A lysine flanked by two methionines is the signature of the biotin carboxyl carrier protein of acetyl-CoA carboxylase, and the place where biotin attaches. That protein is our target, and the binder is an 89-residue minibinder.

Target sequence: MDIRKVKKLIELLEESGIGEIEIKEGEESVRISRGISGVPAPAPNYSYPPPAPAAAAPLAPAAAAPAATPAEAPQNSSATAGTIVKSPMVGTFYRSPSPSSPSFVEVGKTVQAGDVLCIVEAMKMMNQIEAEVSGTIEAVLANSGEPVEFDQPLFSII

Starting binder: SHYEYMEIRVRLLDGRPLTMPAVYEYDPGNPEYSEEYRRKELLMEMYNELVKKYPKYRKEYREKVLEIDDSDEFLELVIKMMIDILKNN

A model of the two together, with the target as the first chain:
Amino acid sequence: MDIRKVKKLIELLEESGIGEIEIKEGEESVRISRGISGVPAPAPNYSYPPPAPAAAAPLAPAAAAPAATPAEAPQNSSATAGTIVKSPMVGTFYRSPSPSSPSFVEVGKTVQAGDVLCIVEAMKMMNQIEAEVSGTIEAVLANSGEPVEFDQPLFSII
Amino acid sequence: SHYEYMEIRVRLLDGRPLTMPAVYEYDPGNPEYSEEYRRKELLMEMYNELVKKYPKYRKEYREKVLEIDDSDEFLELVIKMMIDILKNN
């Protein structure tokens, strides 16, 4: 772990007033905790072990009730009655692989499942967005060079 | 294929936690999958899950993400977002 990175984590902890930040990356782990001096760790048990929680009877298994609250927002999207292709990440939307290249697709073009429709780019990560279904591009719902959000509709395919 | 994993946990002073794990599958023979790239993918997965669970943070953080160029800045942003979520929920 880079010392500058650890310093930044300490600064975040101090600025936010939270108790702990822990990061695990592969085999590396960093944990920064505050308040050791304000709430001393319990001394090792000198005279008595920590008491077990009261020996309660085993919890009866709760009846498993699946949460059946579908959060479906009814949408007035009947004008776009196709398959919506959504952005898999936040980023900048591009209709072509470069400014001088033709667009991957245009309205009215027929595509096959797996065809590249656009690129969404952030932090120099390029994600080629592919059609999930075959069909015809009904609409392009974002503009090249504009930011898009996670799950933002990009294309409609009928 | 190979797997990379990451986990971020933040805790309030009262001990209440928020934990975000991520796993990224990659082809080790492809040089596009540098360590920096894999780290960004892990952090993007965490970000996506956070905005999915807490959609009110989408607009606030979108512009901040677009200003970021490296994974250390992205890590800091994700931690800040998790702290904000934990304090307000």
């Amino acid at each position: 772990m880079d010392i500058r990175k650890v310093k930044k984590l300490i600064e975040l902890l101090e600025e936010s007033g939270i108790g702990e930040i822990e990061i695990k990356e592969g085999e590396e782990s960093v944990r920064i905790s505050r308040g050791i001096s304000g709430v001393p760790a319990p001394a090792p048990n000198y005279s008595y072990p920590p008491p077990a929680p009261a020996a309660a009877a085993p919890l009866a298994p709760a009846a498993a009730a699946p949460a059946a609250t579908p959060a479906e927002a009814p949408q007035n999207s009947s004008a776009t009655a196709g398959t919506i292709v959504k952005s898999p990440m936040v980023g900048t939307f591009y209709r072509s692989p470069s400014p001088s290249s033709p667009s991957f697709v245009e309205v009215g073009k027929t595509v096959q499942a797996g065809d590249v429709l656009c690129i969404v780019e952030a932090m120099k990560m390029m994600n080629q967005i592919e059609a999930e279904v075959s069909g015809t591009i009904e609409a392009v719902l974002a503009n090249s060079g504009e930011p898009v959000e996670f799950d933002q509709p990009l294309f409609s395919i009928i | 294929s190979h797997y990379e994993y990451m986990e971020i946990r933040v805790r309030l002073l009262d001990g209440r936690p928020l934990t975000m794990p991520a796993v990224y599958e990659y082809d080790p023979g492809n040089p596009e999958y540098s360590e920096e790239y894999r780290r960004k993918e892990l952090l993007m997965e965490m970000y996506n899950e956070l905005v999915k669970k807490y959609p009110k943070y989408r607009k606030e953080y979108r512009e901040k993400v677009l200003e970021i160029d490296d994974s250390d800045e992205f890590l800091e942003l994700v931690i800040k977002m998790m702290i904000d979520i934990l304090k307000n929920n």

Every structure and binding effect here is computed, not measured.

The binder's first strand pairs with the target strand running through Glu20 and Lys24, while its third helix rests against target Leu12. Its first two helices reach target Val90, Phe150 and those two methionines, Met123 and Met125. Each candidate edits the template, meaning the best binder so far.

Does Tyr5→Asn + Asn48→Leu + Arg58→Phe make the binder stickier? No, it is predicted to be less sticky. In the first helix, Leu48 trades a hydrogen bond to the target's Pro88 backbone and contact with Phe150 for packing against Val90, Gly91 and Pro147. Loop residue 58 leaves target Glu149, while Asn5 preserves the strand pairing. Binder Lys40 also loses its hydrogen bond, so the new packing may not repay the lost polar anchors.

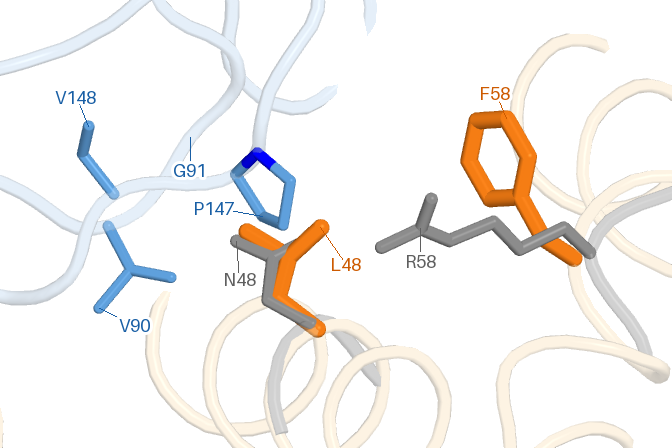
Asn48→Leu and Arg58→Phe with target Val90, Gly91 and Pro147, the old binder overlaid on the new pose (old side chains gray, new orange, target blue). Dashes in these pictures mark polar contacts in a single prediction; the discussion ignores those that don't recur across predictions.

Is the binder better or worse with Arg9→Gln + Met44→Leu + Glu76→Pro? Neither; predicted binding stays comparable. Strand residue 9 gives up its salt bridge to target Glu22 but keeps the backbone bond. In the helices, Leu44 exchanges target Met89 and Val90 for Met123, and Pro76 touches target Lys8 without the former salt bridge. A new bridge from binder Glu7 to target Lys24 may compensate.

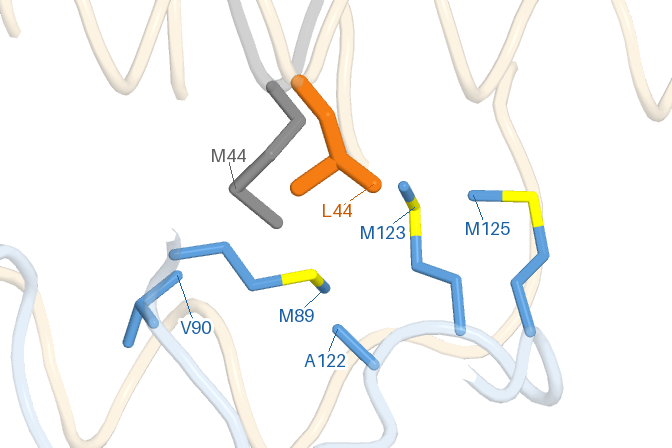
Met44→Leu among target Met89, Val90, Met123 and Met125.

Does Glu49→Gln + Leu75→Met + Asn89→Gln damage the interface? No, binding is expected to hold. Met75, in the third helix, covers target Ile23 as leucine does, suggesting that either hydrophobic side chain serves. Binder positions 49 and 89 have no lasting target contact before or after.

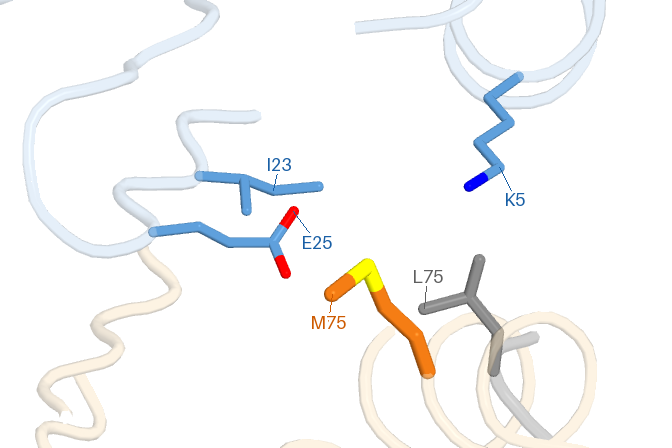
Leu75→Met beside target Lys5, Ile23 and Glu25.

Does Pro21→Glu + Glu49→Gln + Glu63→Asp make the binder stickier? Yes, it is predicted to be stickier, and this candidate becomes the template. None of these positions steadily touches the target in either form, so contacts do not explain the gain. Removing proline might help the binder's second strand, but that edit is not separated from the two helix edits.

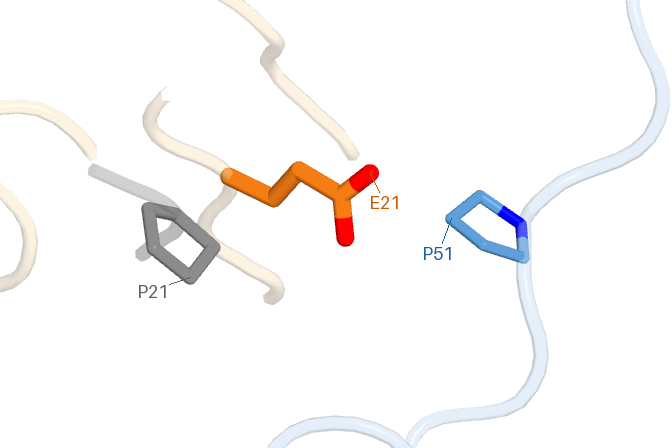
Pro21→Glu with target Pro51.

Does Arg11→Asn + Glu41→Val + Met44→Trp give a better or a worse binder? A far worse one, by prediction. Strand residue 11 loses its salt bridge to target Glu20, and Val41 lets go of target Met125. Trp44 adds target Ala122 and Met123, yet further along the same helix, Val51 loses target Phe150. The bulky ring may keep that helix from seating well.

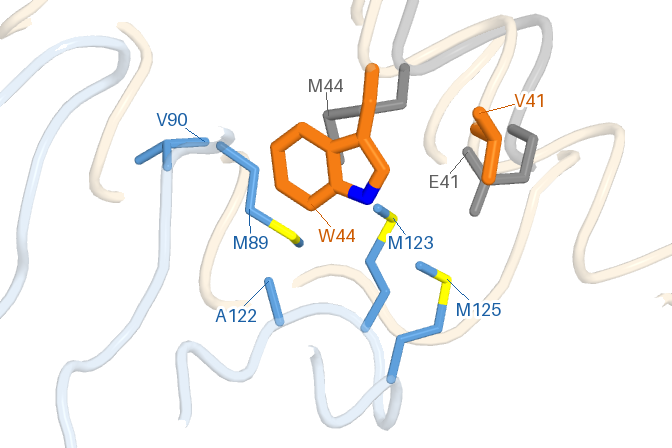
Met44→Trp and Glu41→Val with target Met89, Val90, Met123 and Met125.

Would Arg11→Ala + Arg39→Leu + Glu41→Leu harm the interface? No, modelled binding holds. Ala11 keeps its backbone bonds, and binder Arg9 takes over the salt bridge to target Glu20. In the first helix, Leu39 sheds both an attraction to target Glu25 and a repulsion from target Lys5, which may cancel. Leu41 still meets target Met125.

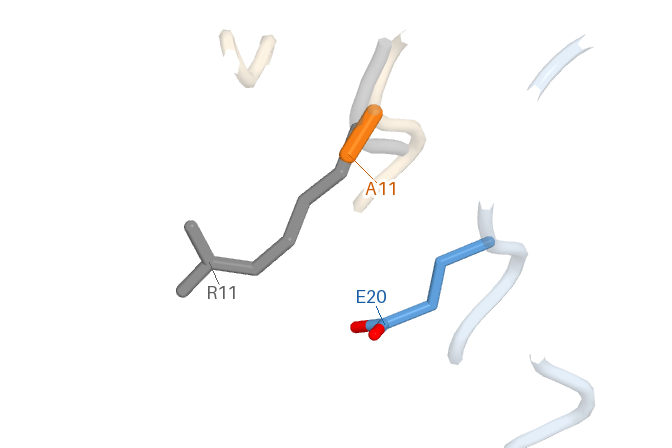
Arg11→Ala opposite target Glu20.

Is the binder stickier with Arg62→Val + Ile68→Arg + Leu75→Ile? No, it is predicted to be far less sticky, and its pose shifts. From the second helix, Arg62 lies against target Val90 and Pro147 and pairs with Glu149; short, neutral valine does none of this. Loop residue 68 loses target Met123, as does binder Lys40, while Ile75 retains target Ile23. Losing arginine's reach and charge is a plausible contributor.

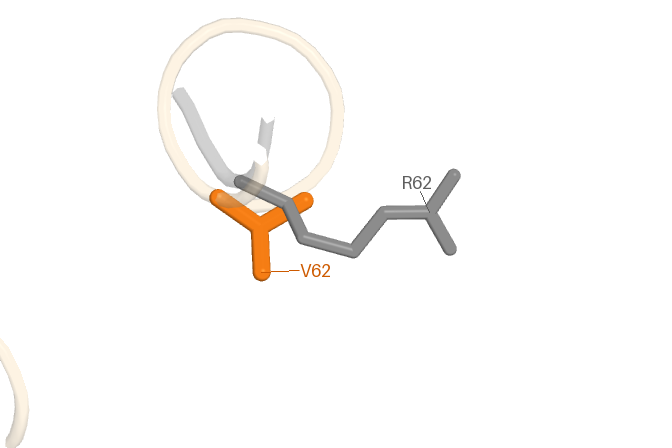
Arg62→Val, with the old binder overlaid on the new pose and no target residue near enough to draw.

Does Tyr37→Pro + Lys40→Gln + Val65→Leu leave the binder better or worse? Worse, according to the prediction. Pro37 only grazes target Met125, where tyrosine packs, and proline may also strain the first helix. Gln40 stays against target Met123 and Met125 but lacks lysine's hydrogen bond to the Met123 backbone. Leu65 keeps target Val90, so a looser grip on the methionines seems the likelier cause.

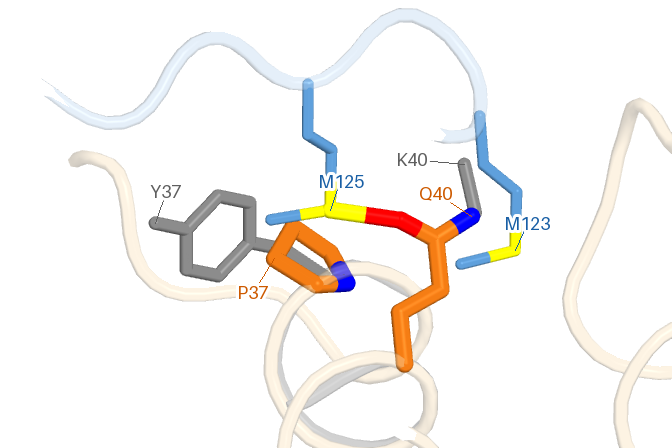
Lys40→Gln and Tyr37→Pro near target Met123 and Met125.

Is the interface damaged by Tyr5→Pro + Met44→Ile + Lys87→Met? No, computed binding is about the same. Pro5 retains the backbone bond to target Gly26, and Ile44 swaps target Val90 for Met123 while keeping Met89. In the third helix, Met87 replaces a hydrogen bond to target Ser16 with packing. These look like even trades.

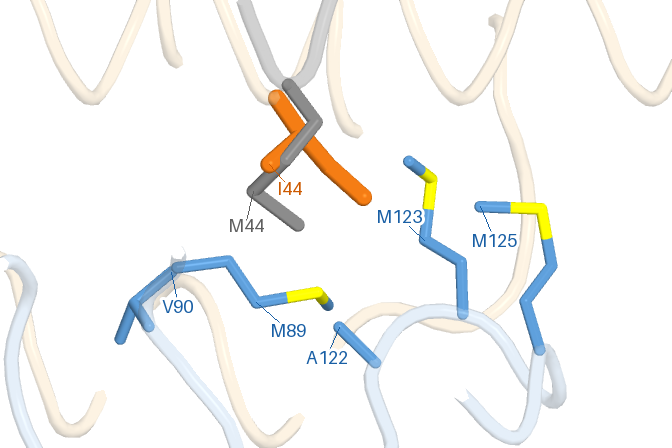
Met44→Ile among target Met89, Val90, Met123 and Met125.

Does Leu12→Phe + Glu21→Ile + Val65→Asp add stickiness? No, predicted binding falls sharply, and the pose moves. On the strands, Phe12 settles against target Ile18, and Ile21 finds target Pro97, Phe104 and Ile119. But position 65, in the second helix, loses target Val90, and binder Tyr37 loses target Met125. Placing aspartate's charge at a hydrophobic contact may cost more than the added packing returns.

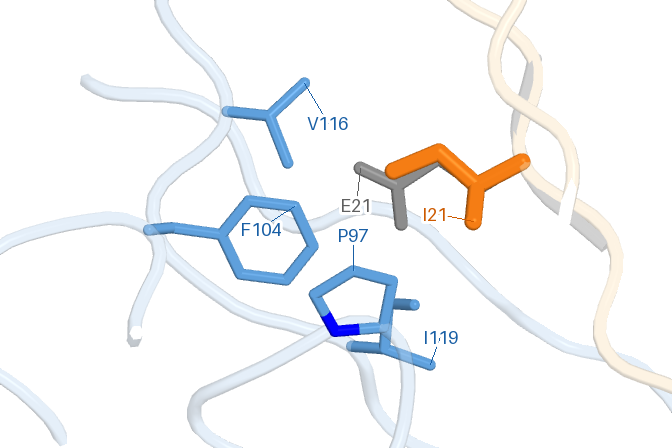
Glu21→Ile with target Pro97, Phe104 and Ile119, the old binder overlaid on the new pose.

Would Arg9→Gly + Glu21→Leu + Asn48→Leu make a better or a worse binder? A much worse one is predicted, again with a shifted pose. Gly9 keeps its backbone bond to target Glu22, though glycine may loosen the strand, and Leu21 merely brushes target Pro50. Leu48 holds target Phe150 but cannot hydrogen bond to Pro88. Both candidates carrying it fare worse, which suggests that bond matters without proving it.

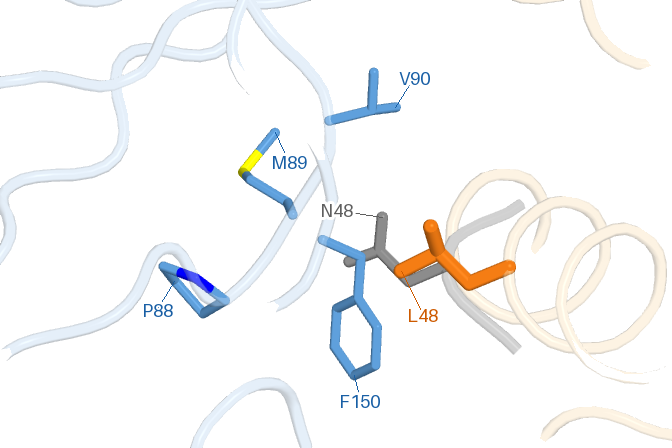
Asn48→Leu beside target Pro88, Met89, Val90 and Phe150.

Does Met6→Trp + Arg39→Pro + Glu41→Arg hurt the interface? No, binding is predicted to hold. Strand residue Trp6 still leans on target Glu25, and Arg41 on target Met125, probably through its hydrocarbon stem. Pro39 drops both the bridge to target Glu25 and the like-charge approach to target Lys5, again consistent with a balance.

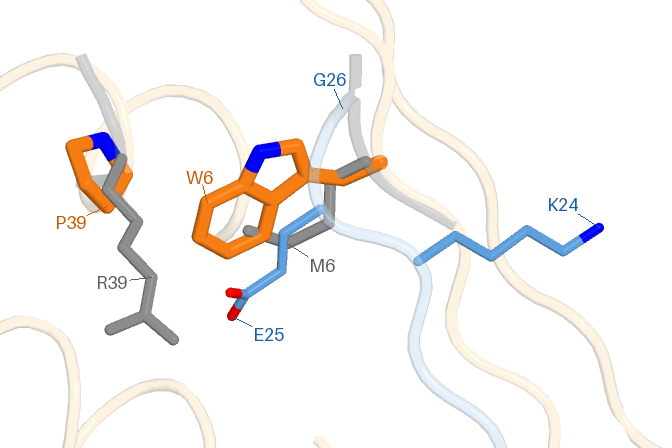
Met6→Trp and Arg39→Pro with target Lys24, Glu25 and Gly26.

Does Glu7→Met + Val51→Ser + Glu76→Gln make the binder stickier? No, less sticky in the prediction. Met7 keeps the strand pairing and adds contact with target Glu22. However, small, polar Ser51 hardly reaches the target Phe150 ring that valine covers, and Gln76 loses the bridge to target Lys8. Since the Pro76 candidate tolerates losing that bridge, Ser51 is the stronger suspect.

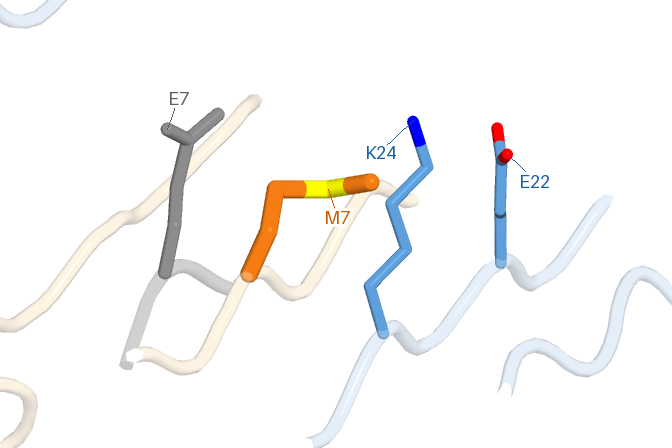
Glu7→Met alongside target Glu22 and Lys24.

Is Glu41→Gln + Phe74→Met + Lys80→Arg a change for better or worse? For better, in predicted binding, and this candidate becomes the template. In the third helix, Arg80 keeps lysine's contact with target Leu12 and adds a salt bridge to target Glu15. Gln41 and Met74 maintain contact with target Met125 and Met123, respectively. The new bridge is an appealing explanation, though no candidate isolates it.

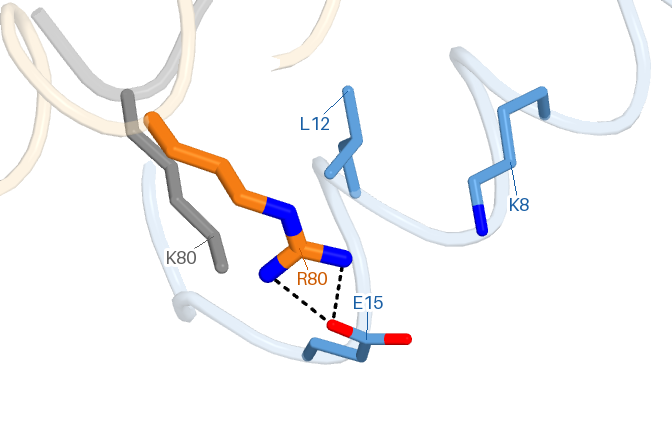
Lys80→Arg facing target Lys8, Leu12 and Glu15.

Would Arg9→Thr + Val23→Thr + Lys53→Arg damage the interface? No, binding is expected to stay level. Threonine suits strands, and Thr9 keeps the backbone bond to target Glu22 while losing the packing and salt bridge. Binder Glu7 gains a bridge to target Lys24, perhaps offsetting this. Binder Thr23 and Arg53 make no lasting target contact.

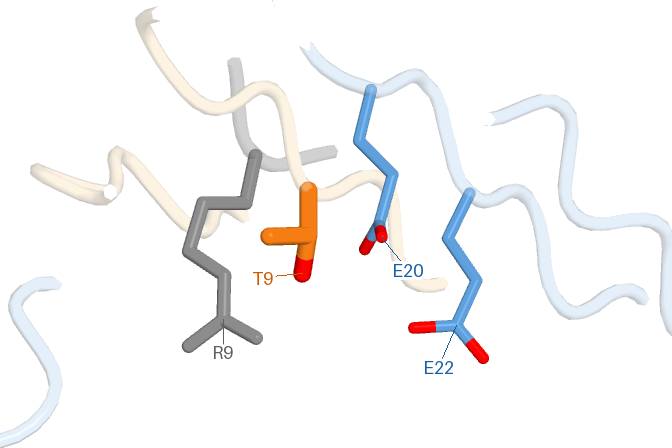
Arg9→Thr opposite target Glu20 and Glu22.

Is the binder any stickier with Ser1→Gly + Arg9→Thr + Ile68→Leu? No, it is modelled as about equally sticky. Thr9 again loses the bridge to target Glu22 as binder Glu7 picks up target Lys24. Loop residue Leu68 only skims target Met123, where isoleucine packs, and the binder's first residue stays out of the interface.

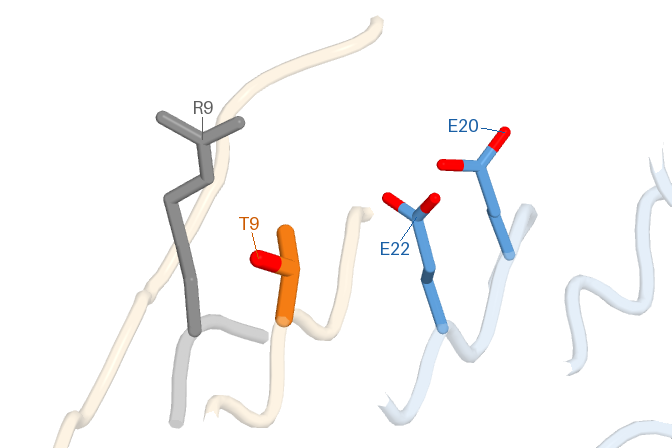
Arg9→Thr with target Glu20 and Glu22.

The best design overall carries Pro21→Glu + Glu49→Gln + Glu63→Asp together with Glu41→Gln + Phe74→Met + Lys80→Arg. It is predicted to bind better than the starting binder, with a confidently modelled interface.

Final binder: SHYEYMEIRVRLLDGRPLTMEAVYEYDPGNPEYSEEYRRKQLLMEMYNQLVKKYPKYRKEYRDKVLEIDDSDEMLELVIRMMIDILKNN

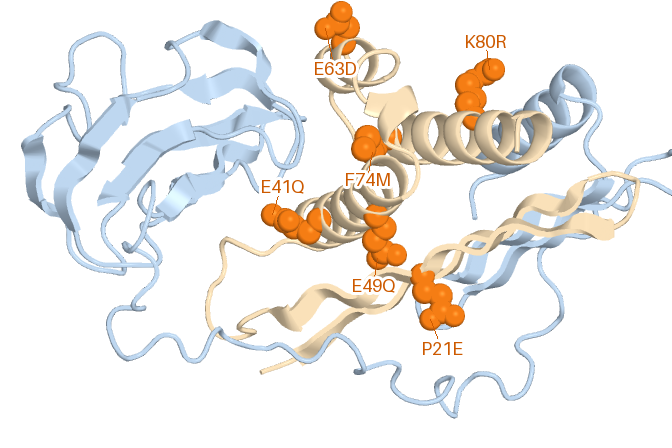
The whole final complex, target pale blue and binder pale orange, with side chains that differ from the start as orange spheres.

What does this target want? The predictions favor a binder strand that pairs with the backbone from target Gly19 to Gly26. Side chains there are fairly negotiable, with threonine tolerated at binder position 9 and alanine at 11. Alongside, they favor a third helix with hydrophobic residues at 75, 79 and 83, plus an arginine at 80 within reach of target Glu15.

Around target Val90, Met123 and Phe150, they favor medium-sized hydrophobic side chains at binder positions 44, 51 and 65, framed by polar anchors: Lys40 and Asn48 bonding to the target backbone, and Arg62 pairing with target Glu149. Because edits arrive in groups, each assignment is an inference, but the predictions argue against removing those anchors, and against tryptophan at 44, serine at 51, aspartate at 65 or glycine at 9. Extra hydrophobic contact elsewhere is not a dependable substitute.